A binder for this site on the HPt domain-containing protein from Clostridium has to cover hydrophobic side chains that lie among charged ones, most of them acidic, on a largely helical surface. Burying the nonpolar groups is generally favorable, but it also strips water from the neighboring carboxylates, which then need polar partners. The binder here is a nanobody (VHH). All structures and outcomes described are computed predictions, plausible but not verified by experiment.

Target sequence: MNITEKDLVVEVKEKYRDLVPIFLNARLSDVEKLEVAVEFSDFETVGLIGHSIHGAGGSYGFQFASKLGEELEAAAARENSTEIIAIINSLREYLASVKVTYID

Starting nanobody sequence: EVQLQESGGGLVQAGGSLRLSCAASGSIFSDSIMGWYRQAPGKQREVVAVINSAEITRYVDSVKGRFTISRDNAKNTVYLQMNSLKPEDTAVYYCNVKDYSLGYFTEWGKGTLVTVSS

Predicted structure:
């Protein structure tokens, strides 16, 4: 899945400013865990992490991350390592490029 | 471009130890995952151990407690310390680097033979 310019801008309420770095660092940790899991064909772990990204992304308004989490769950259910690797790459690219703007 | 060169293979008696090294030439990505894979005669290549940039490691069950993977980013080198070797560990061992960033990249070494005699 390709990242669009609209996907890269996320508006977050000012009251959550201090939580955003924590959220983003957890997603980077997820990417690193996913890399190890897929190399061992551990689709159960990939699915669990995908589910977590899906829920957390949605809760913080990071809709593209949430969508990647959902896709990761589905690819894990298909046991498709090639698909999973592509999604991991998309997630890493997203986390490196996403811009957060704070609103009241 | 990254080129990988393995060393440290050889013939060892069961119960012995070997340390494999894999040196990367050219640039290496600090956010890469590196690993050791092995291929025994007549079998498919299997993962042995991996280590990512955060130094999270994972081992195939058959080597847990006997093998240790480590990396030295200053030397662009990954190591596999193999203790309590068994004849079943006999294989060609391959080093691998993967970078999932834009453009997805993977590179394999040429392999080093490990033979464990009973």
């Amino acid at each position: 899945m390709n990242i669009t310019e609209k996907d890269l801008v996320v508006e977050v309420k000012e009251k959550y400013r201090d939580l955003v770095p924590i959220f983003l660092n957890a997603r980077l940790s997820d990417v690193e865990k996913l890399e190890v899991a897929v190399e061992f064909s551990d689709f159960e772990t990939v699915g669990l992490i995908g589910h977590s990204i899906h829920g957390a992304g949605g809760s913080y308004g990071f809709q593209f991350a949430s969508k990647l989490g959902e896709e990761l769950e589905a690819a894990a259910a298909r046991e498709n390592s090639t698909e999973i690797i592509a999604i991991i790459n998309s997630l890493r690219e997203y986390l490196a490029s996403v811009k957060v703007t704070y609103i009241d | 471009e990254v080129q990988l060169q393995e060393s440290g293979g050889g013939l060892v008696q069961a119960g012995g130890s070997l340390r494999l090294s894999c040196a990367a030439s050219g640039s290496i990505f600090s956010d890469s995952i590196m690993g050791w894979y092995r291929q025994a005669p007549g079998k498919q290549r299997e993962v042995v151990a991996v280590i990512n940039s955060a130094e999270i490691t994972r081992y195939v069950d058959s080597v847990k407690g006997r093998f240790t993977i480590s990396r030295d980013n200053a030397k662009n080198t990954v190591y596999l310390q193999m203790n309590s070797l068994k004849p079943e560990d006999t294989a060609v061992y391959y080093c691998n680097v993967k970078d999932y960033s834009l453009g997805y990249f993977t590179e394999w070494g040429k392999g080093t033979l490990v033979t464990v005699s009973s």

In the starting model, binder I33, V47, V50 and R58 together cover target V36 and F40. Binder D31 forms a salt bridge with target R92, as does binder R58 with target D42 and binder K98 with target E39. Binder Y37 and Y100 also hydrogen bond to E39, while binder Y100 and Y104 rest against target I85. Each candidate is compared with the parent sequence, meaning the best design up to that point.

The first candidate, Y59W, ranks far worse than the starting sequence. Binder Y59, in CDR2, only grazes target F40, and with tryptophan the model finds no reliable binding arrangement. So marginal a contact does not explain the size of the loss, although the larger ring may disturb neighboring binder residues.

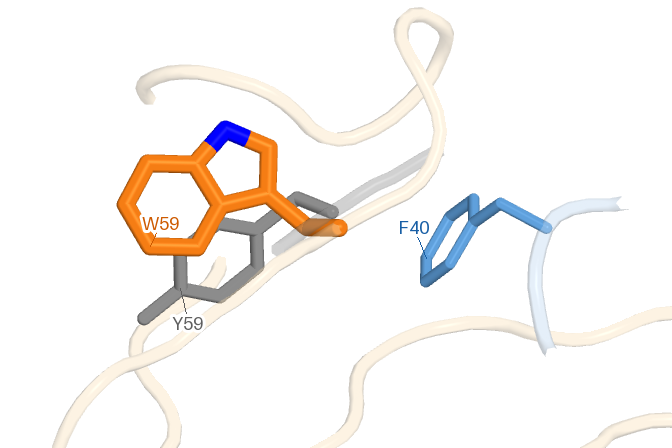
Y59W is overlaid on the parent pose near target F40, with the old side chain in gray, the new one in orange and target residues in blue. The close-ups each come from a single predicted structure, whose polar contacts are dashed; only those that persist from model to model count as bonds in the text.

R58V, also in CDR2, is predicted to bind far worse. Arginine lies against target V36, F40 and D42 and pairs its charge with D42, whereas the valine variant cannot be placed with confidence. Arginine probably suits this boundary between nonpolar and acidic surface because it offers both a long aliphatic stem and a cationic tip. Valine has neither the reach nor the charge.

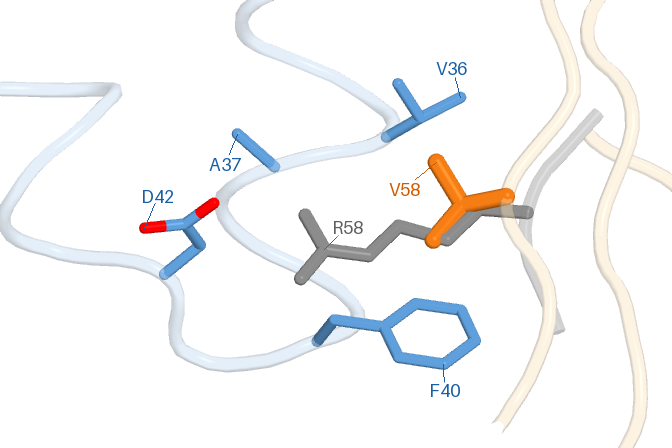
R58V is shown with target V36, A37, F40 and D42.

N52Y underperforms in silico by a wide margin. The CDR2 asparagine donates a hydrogen bond to the backbone of target E32, and no dependable pose emerges with tyrosine. A residue this close to the target's main chain likely has little room for an aromatic ring.

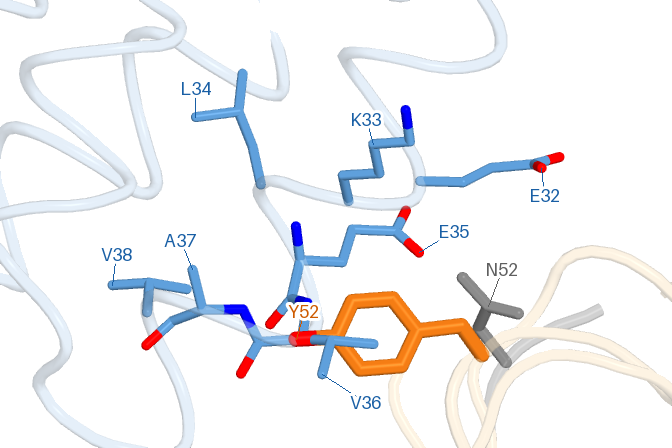
N52Y is overlaid on the parent pose beside target residues E32 through V38.

With N52T, predicted binding is greatly improved. In place of the asparagine's bond to the backbone, threonine both hydrogen bonds to target E32 and packs against it. Its compact pairing of a hydroxyl and a methyl group plausibly suits a close approach to the helix. The gain comes despite the loss of hydrogen bonds from binder Y100 to target E39 and from the binder S101 backbone to target N89. N52T enters the parent sequence.

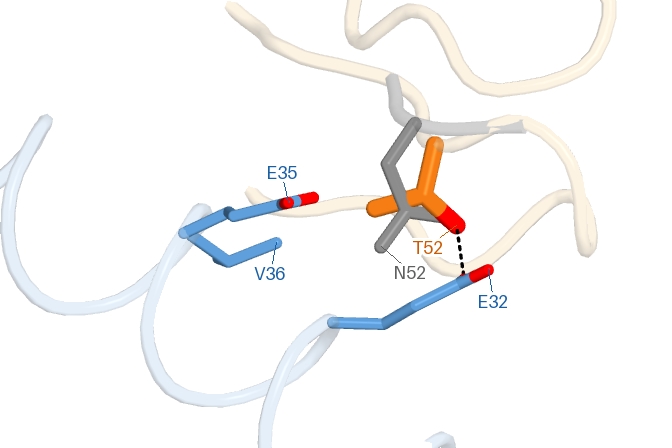
N52T is shown with target E32, E35 and V36.

The CDR3 double mutation K98Y+G103L ranks far worse than this new parent. Beforehand, binder K98 packs against target E39 and forms a salt bridge with it, and the backbone of binder G103 hydrogen bonds to target N89. The variant yields no trustworthy complex. Removing the charge partner of E39 is a plausible cause, but this candidate alone cannot divide the effect between the mutations.

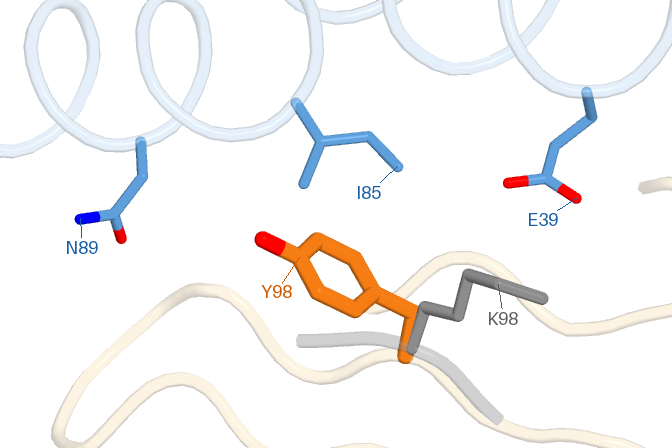
K98Y is overlaid on the parent pose with target E39, I85 and N89.

S53N reduces predicted binding. The CDR2 serine hydrogen bonds to target E32, which asparagine merely brushes. An amide can also donate to a carboxylate, so the difficulty is probably geometric, with the short hydroxyl better placed to meet E32.

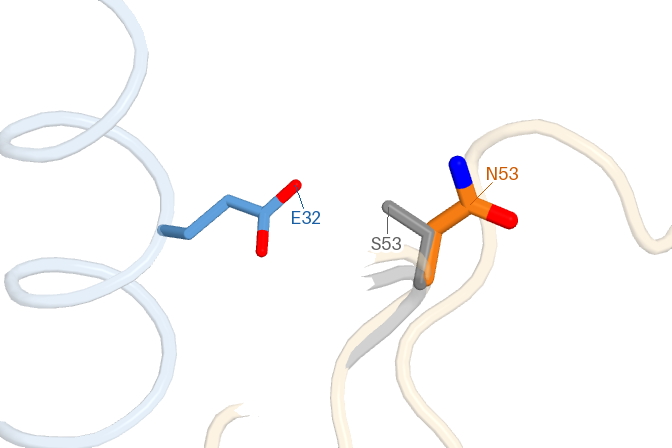
S53N is shown beside target E32.

G103L on its own is inferior by the score. The backbone hydrogen bond from binder G103 to target N89 disappears, and leucine finds no lasting contact in return. Binder Y100 also leaves target I88 and regains its hydrogen bond to target E39. These shifts suggest that CDR3 relies on a conformation that glycine adopts more easily. The loss is smaller than for K98Y+G103L, implying that K98Y adds a penalty in that pair.

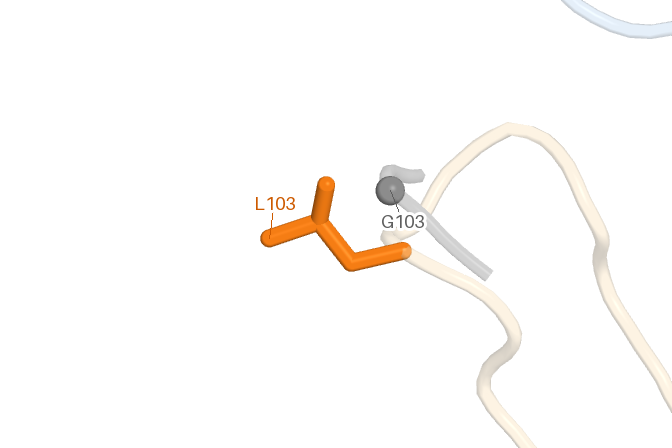
G103L is shown with the parent binder overlaid on the new pose and no target residue near enough to draw.

K98H is predicted to bind far worse. Histidine still packs against target E39, but a hydrogen bond replaces the lysine's salt bridge, and binder T52 stops packing against target E32. Histidine is shorter and mostly uncharged at neutral pH, so it likely compensates this carboxylate less well.

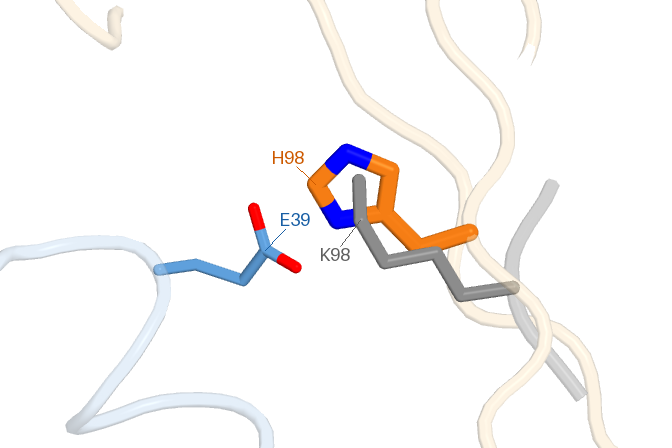
K98H is shown beside target E39.

T52F+R58H, a pair of CDR2 mutations, strongly underperforms in silico. In the parent, binder T52 bonds to and packs against target E32, while binder R58 spans target V36, F40 and D42. The variant has no reliable placement. The individual effects are not separated, but both mutations echo earlier losses: a ring at position 52, as in N52Y, and removal of the cation facing D42, as in R58V.

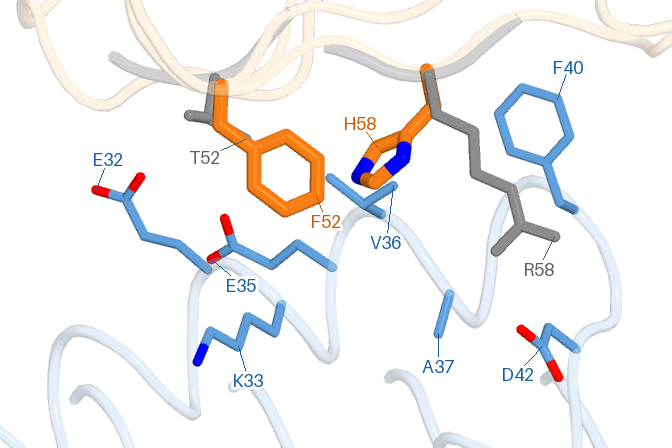
T52F+R58H is overlaid on the parent pose with target residues including E32, V36, F40 and D42.

I56L ranks better than the parent sequence. Isoleucine at this CDR2 position only skims target E32 and V36, whereas leucine packs against both and against target K33. The two side chains are isomers, so the benefit is presumably one of shape. Moving the branch one carbon outward may let leucine settle onto V36 and the aliphatic stems of the charged residues. I56L is carried forward with N52T.

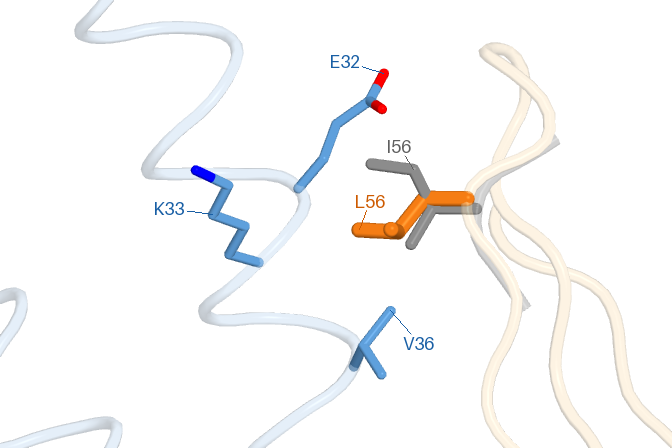
I56L is shown with target E32, K33 and V36.

Predicted binding is reduced by Y100F in CDR3. Phenylalanine keeps the ring's packing against target E35, I85 and I88, but the backbone hydrogen bond that Y100 makes to target N89 in this parent is lost. Because the deleted hydroxyl does not form that bond, its influence seems indirect, perhaps through the seating of the ring and loop.

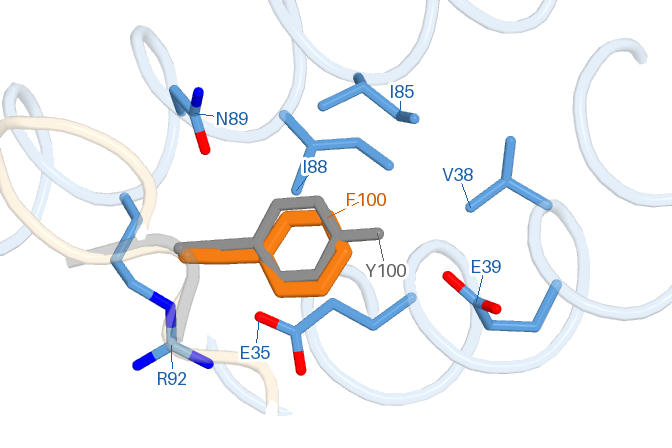
Y100F is shown with target E35, V38, E39, I85, I88, N89 and R92.

K98R ranks far worse. Arginine preserves both the packing and the salt bridge with target E39, so the local contacts do not explain the result. Elsewhere, binder I33 loses its packing against target V36, and binder V50 its packing against E39. The bulkier guanidinium group may nudge the surfaces apart, and positive charge alone appears insufficient at position 98.

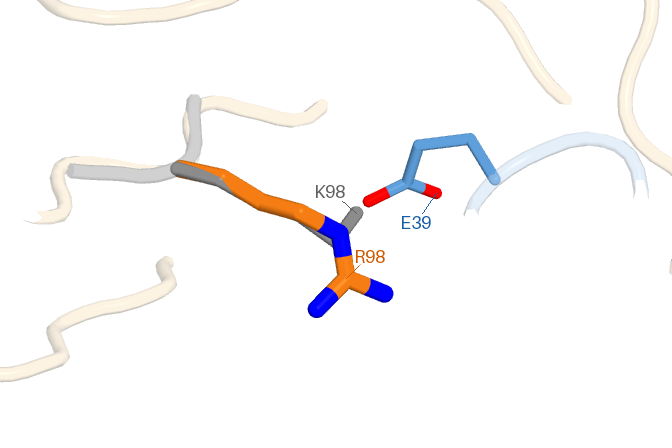
K98R is shown beside target E39.

L56F+S101G is far inferior by the score. Phenylalanine gives up the leucine's packing against target E32, K33 and V36, retaining only a glancing contact with E32. In CDR3, binder S101 lightly touches target N89 and R92, and glycine makes no stable contact. Binder Y100 gains packing against R92 but loses its backbone bond to N89, and binder I33 no longer packs against V36. A poor fit of the ring at position 56 is a reasonable inference, though neither mutation is tested alone.

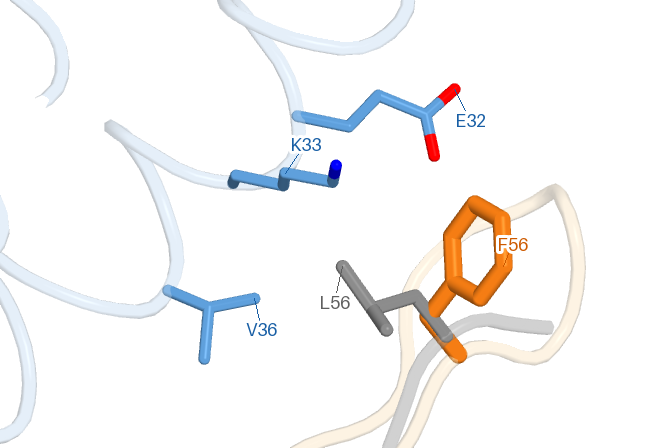
L56F is shown with target E32, K33 and V36.

S101G+L102R outperforms the parent sequence in silico. Here binder G101 makes a backbone hydrogen bond to target N89, while binder Y100 exchanges its own backbone bond to N89 for packing against target N89 and R92. At binder position 102, leucine grazes N89, and arginine grazes both N89 and target E93 without forming a salt bridge. Glycine may let the loop settle closer, and arginine may complement the acidic surface, but neither can be credited separately. Both join the parent sequence. That S101G is tolerated here also points toward L56F as the likelier liability in the preceding candidate.

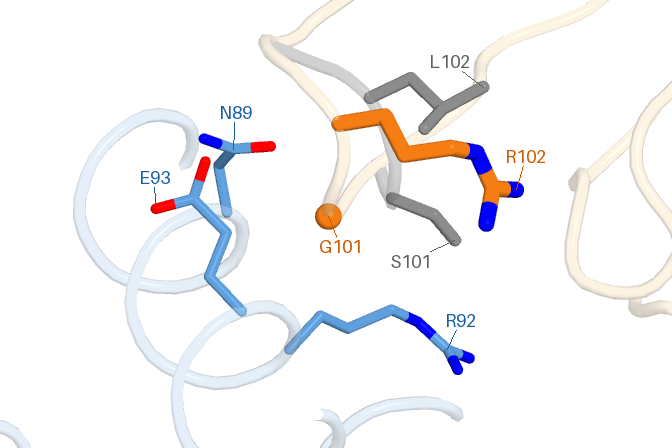
S101G+L102R is shown with target N89, R92 and E93.

G103N is predicted to bind worse. Binder G103 now has only faint contact with target N89 and E93, and asparagine holds no steady contact at all. The larger changes occur nearby, where binder Y100 stops packing against target N89 and R92 and binder G101 loses its bond to N89. Hydrogen bonds gained from binder S53 to target E32 and from Y100 to target E39 do not compensate. As with leucine, a side chain at position 103 seems to reshape the loop.

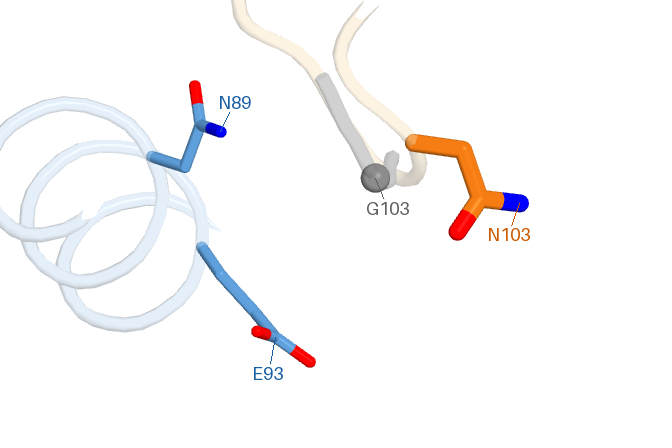
G103N is shown with target N89 and E93.

Y100F, now made in the parent carrying G101 and R102, again ranks worse. Phenylalanine retains target E35, I85 and I88 and adds target V38, but gives up target N89 and R92. The backbone bond from binder G101 to N89 is also lost. In both backgrounds, then, removing the hydroxyl costs CDR3 a main-chain bond to N89, which supports a role for tyrosine in positioning the loop.

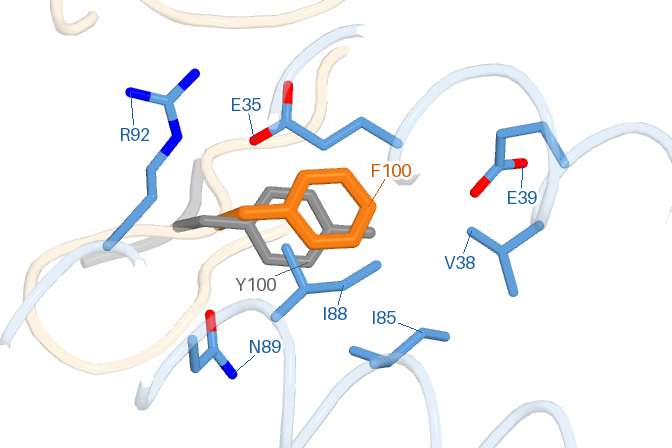
Y100F is shown among target E35, V38, E39, I85, I88, N89 and R92.

The best design overall carries N52T+I56L+S101G+L102R. It ranks far better than the starting nanobody, and its interface is modelled with confidence.

Final nanobody sequence: EVQLQESGGGLVQAGGSLRLSCAASGSIFSDSIMGWYRQAPGKQREVVAVITSAELTRYVDSVKGRFTISRDNAKNTVYLQMNSLKPEDTAVYYCNVKDYGRGYFTEWGKGTLVTVSS

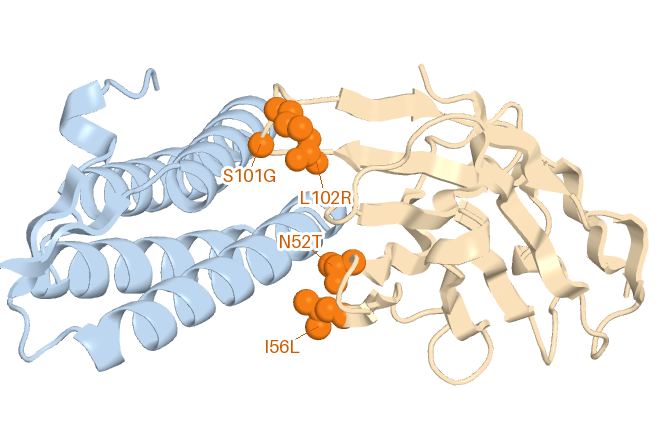
The whole final complex is shown with the target in pale blue, the binder in pale orange and the side chains that differ from the start as orange spheres.

For this target, the predictions favor a binder that covers V36 and F40 with aliphatic groups and gives the surrounding charges closely fitted partners. Binder I33, V47, V50, L56 and the stem of R58 supply the cover. The charge pairs are binder R58 with target D42, binder K98 with target E39, and binder D31 with target R92, with binder Y37 also bonding to E39. Of these binder residues, only L56, R58 and K98 are probed by mutation, and the roles of the others rest on modelled contacts. Around target E32, the preferred CDR2 side chains are small and hydroxyl-bearing, threonine at 52 and serine at 53, with leucine at 56. In CDR3, the predictions favor tyrosine at 100 against target E35, I85, I88, N89 and R92, glycine at 103, and G101 together with R102, in a loop that bonds to N89 through the backbones of G101 and Y104.

The predictions disfavor aromatic rings at binder position 52 and probably 56, tryptophan at 59, asparagine at 53, loss of the arginine at 58, and added side chains at 103. Even the conservative K98R and Y100F fare poorly, which suggests that this site asks for a particular side-chain shape as well as a suitable charge or polarity.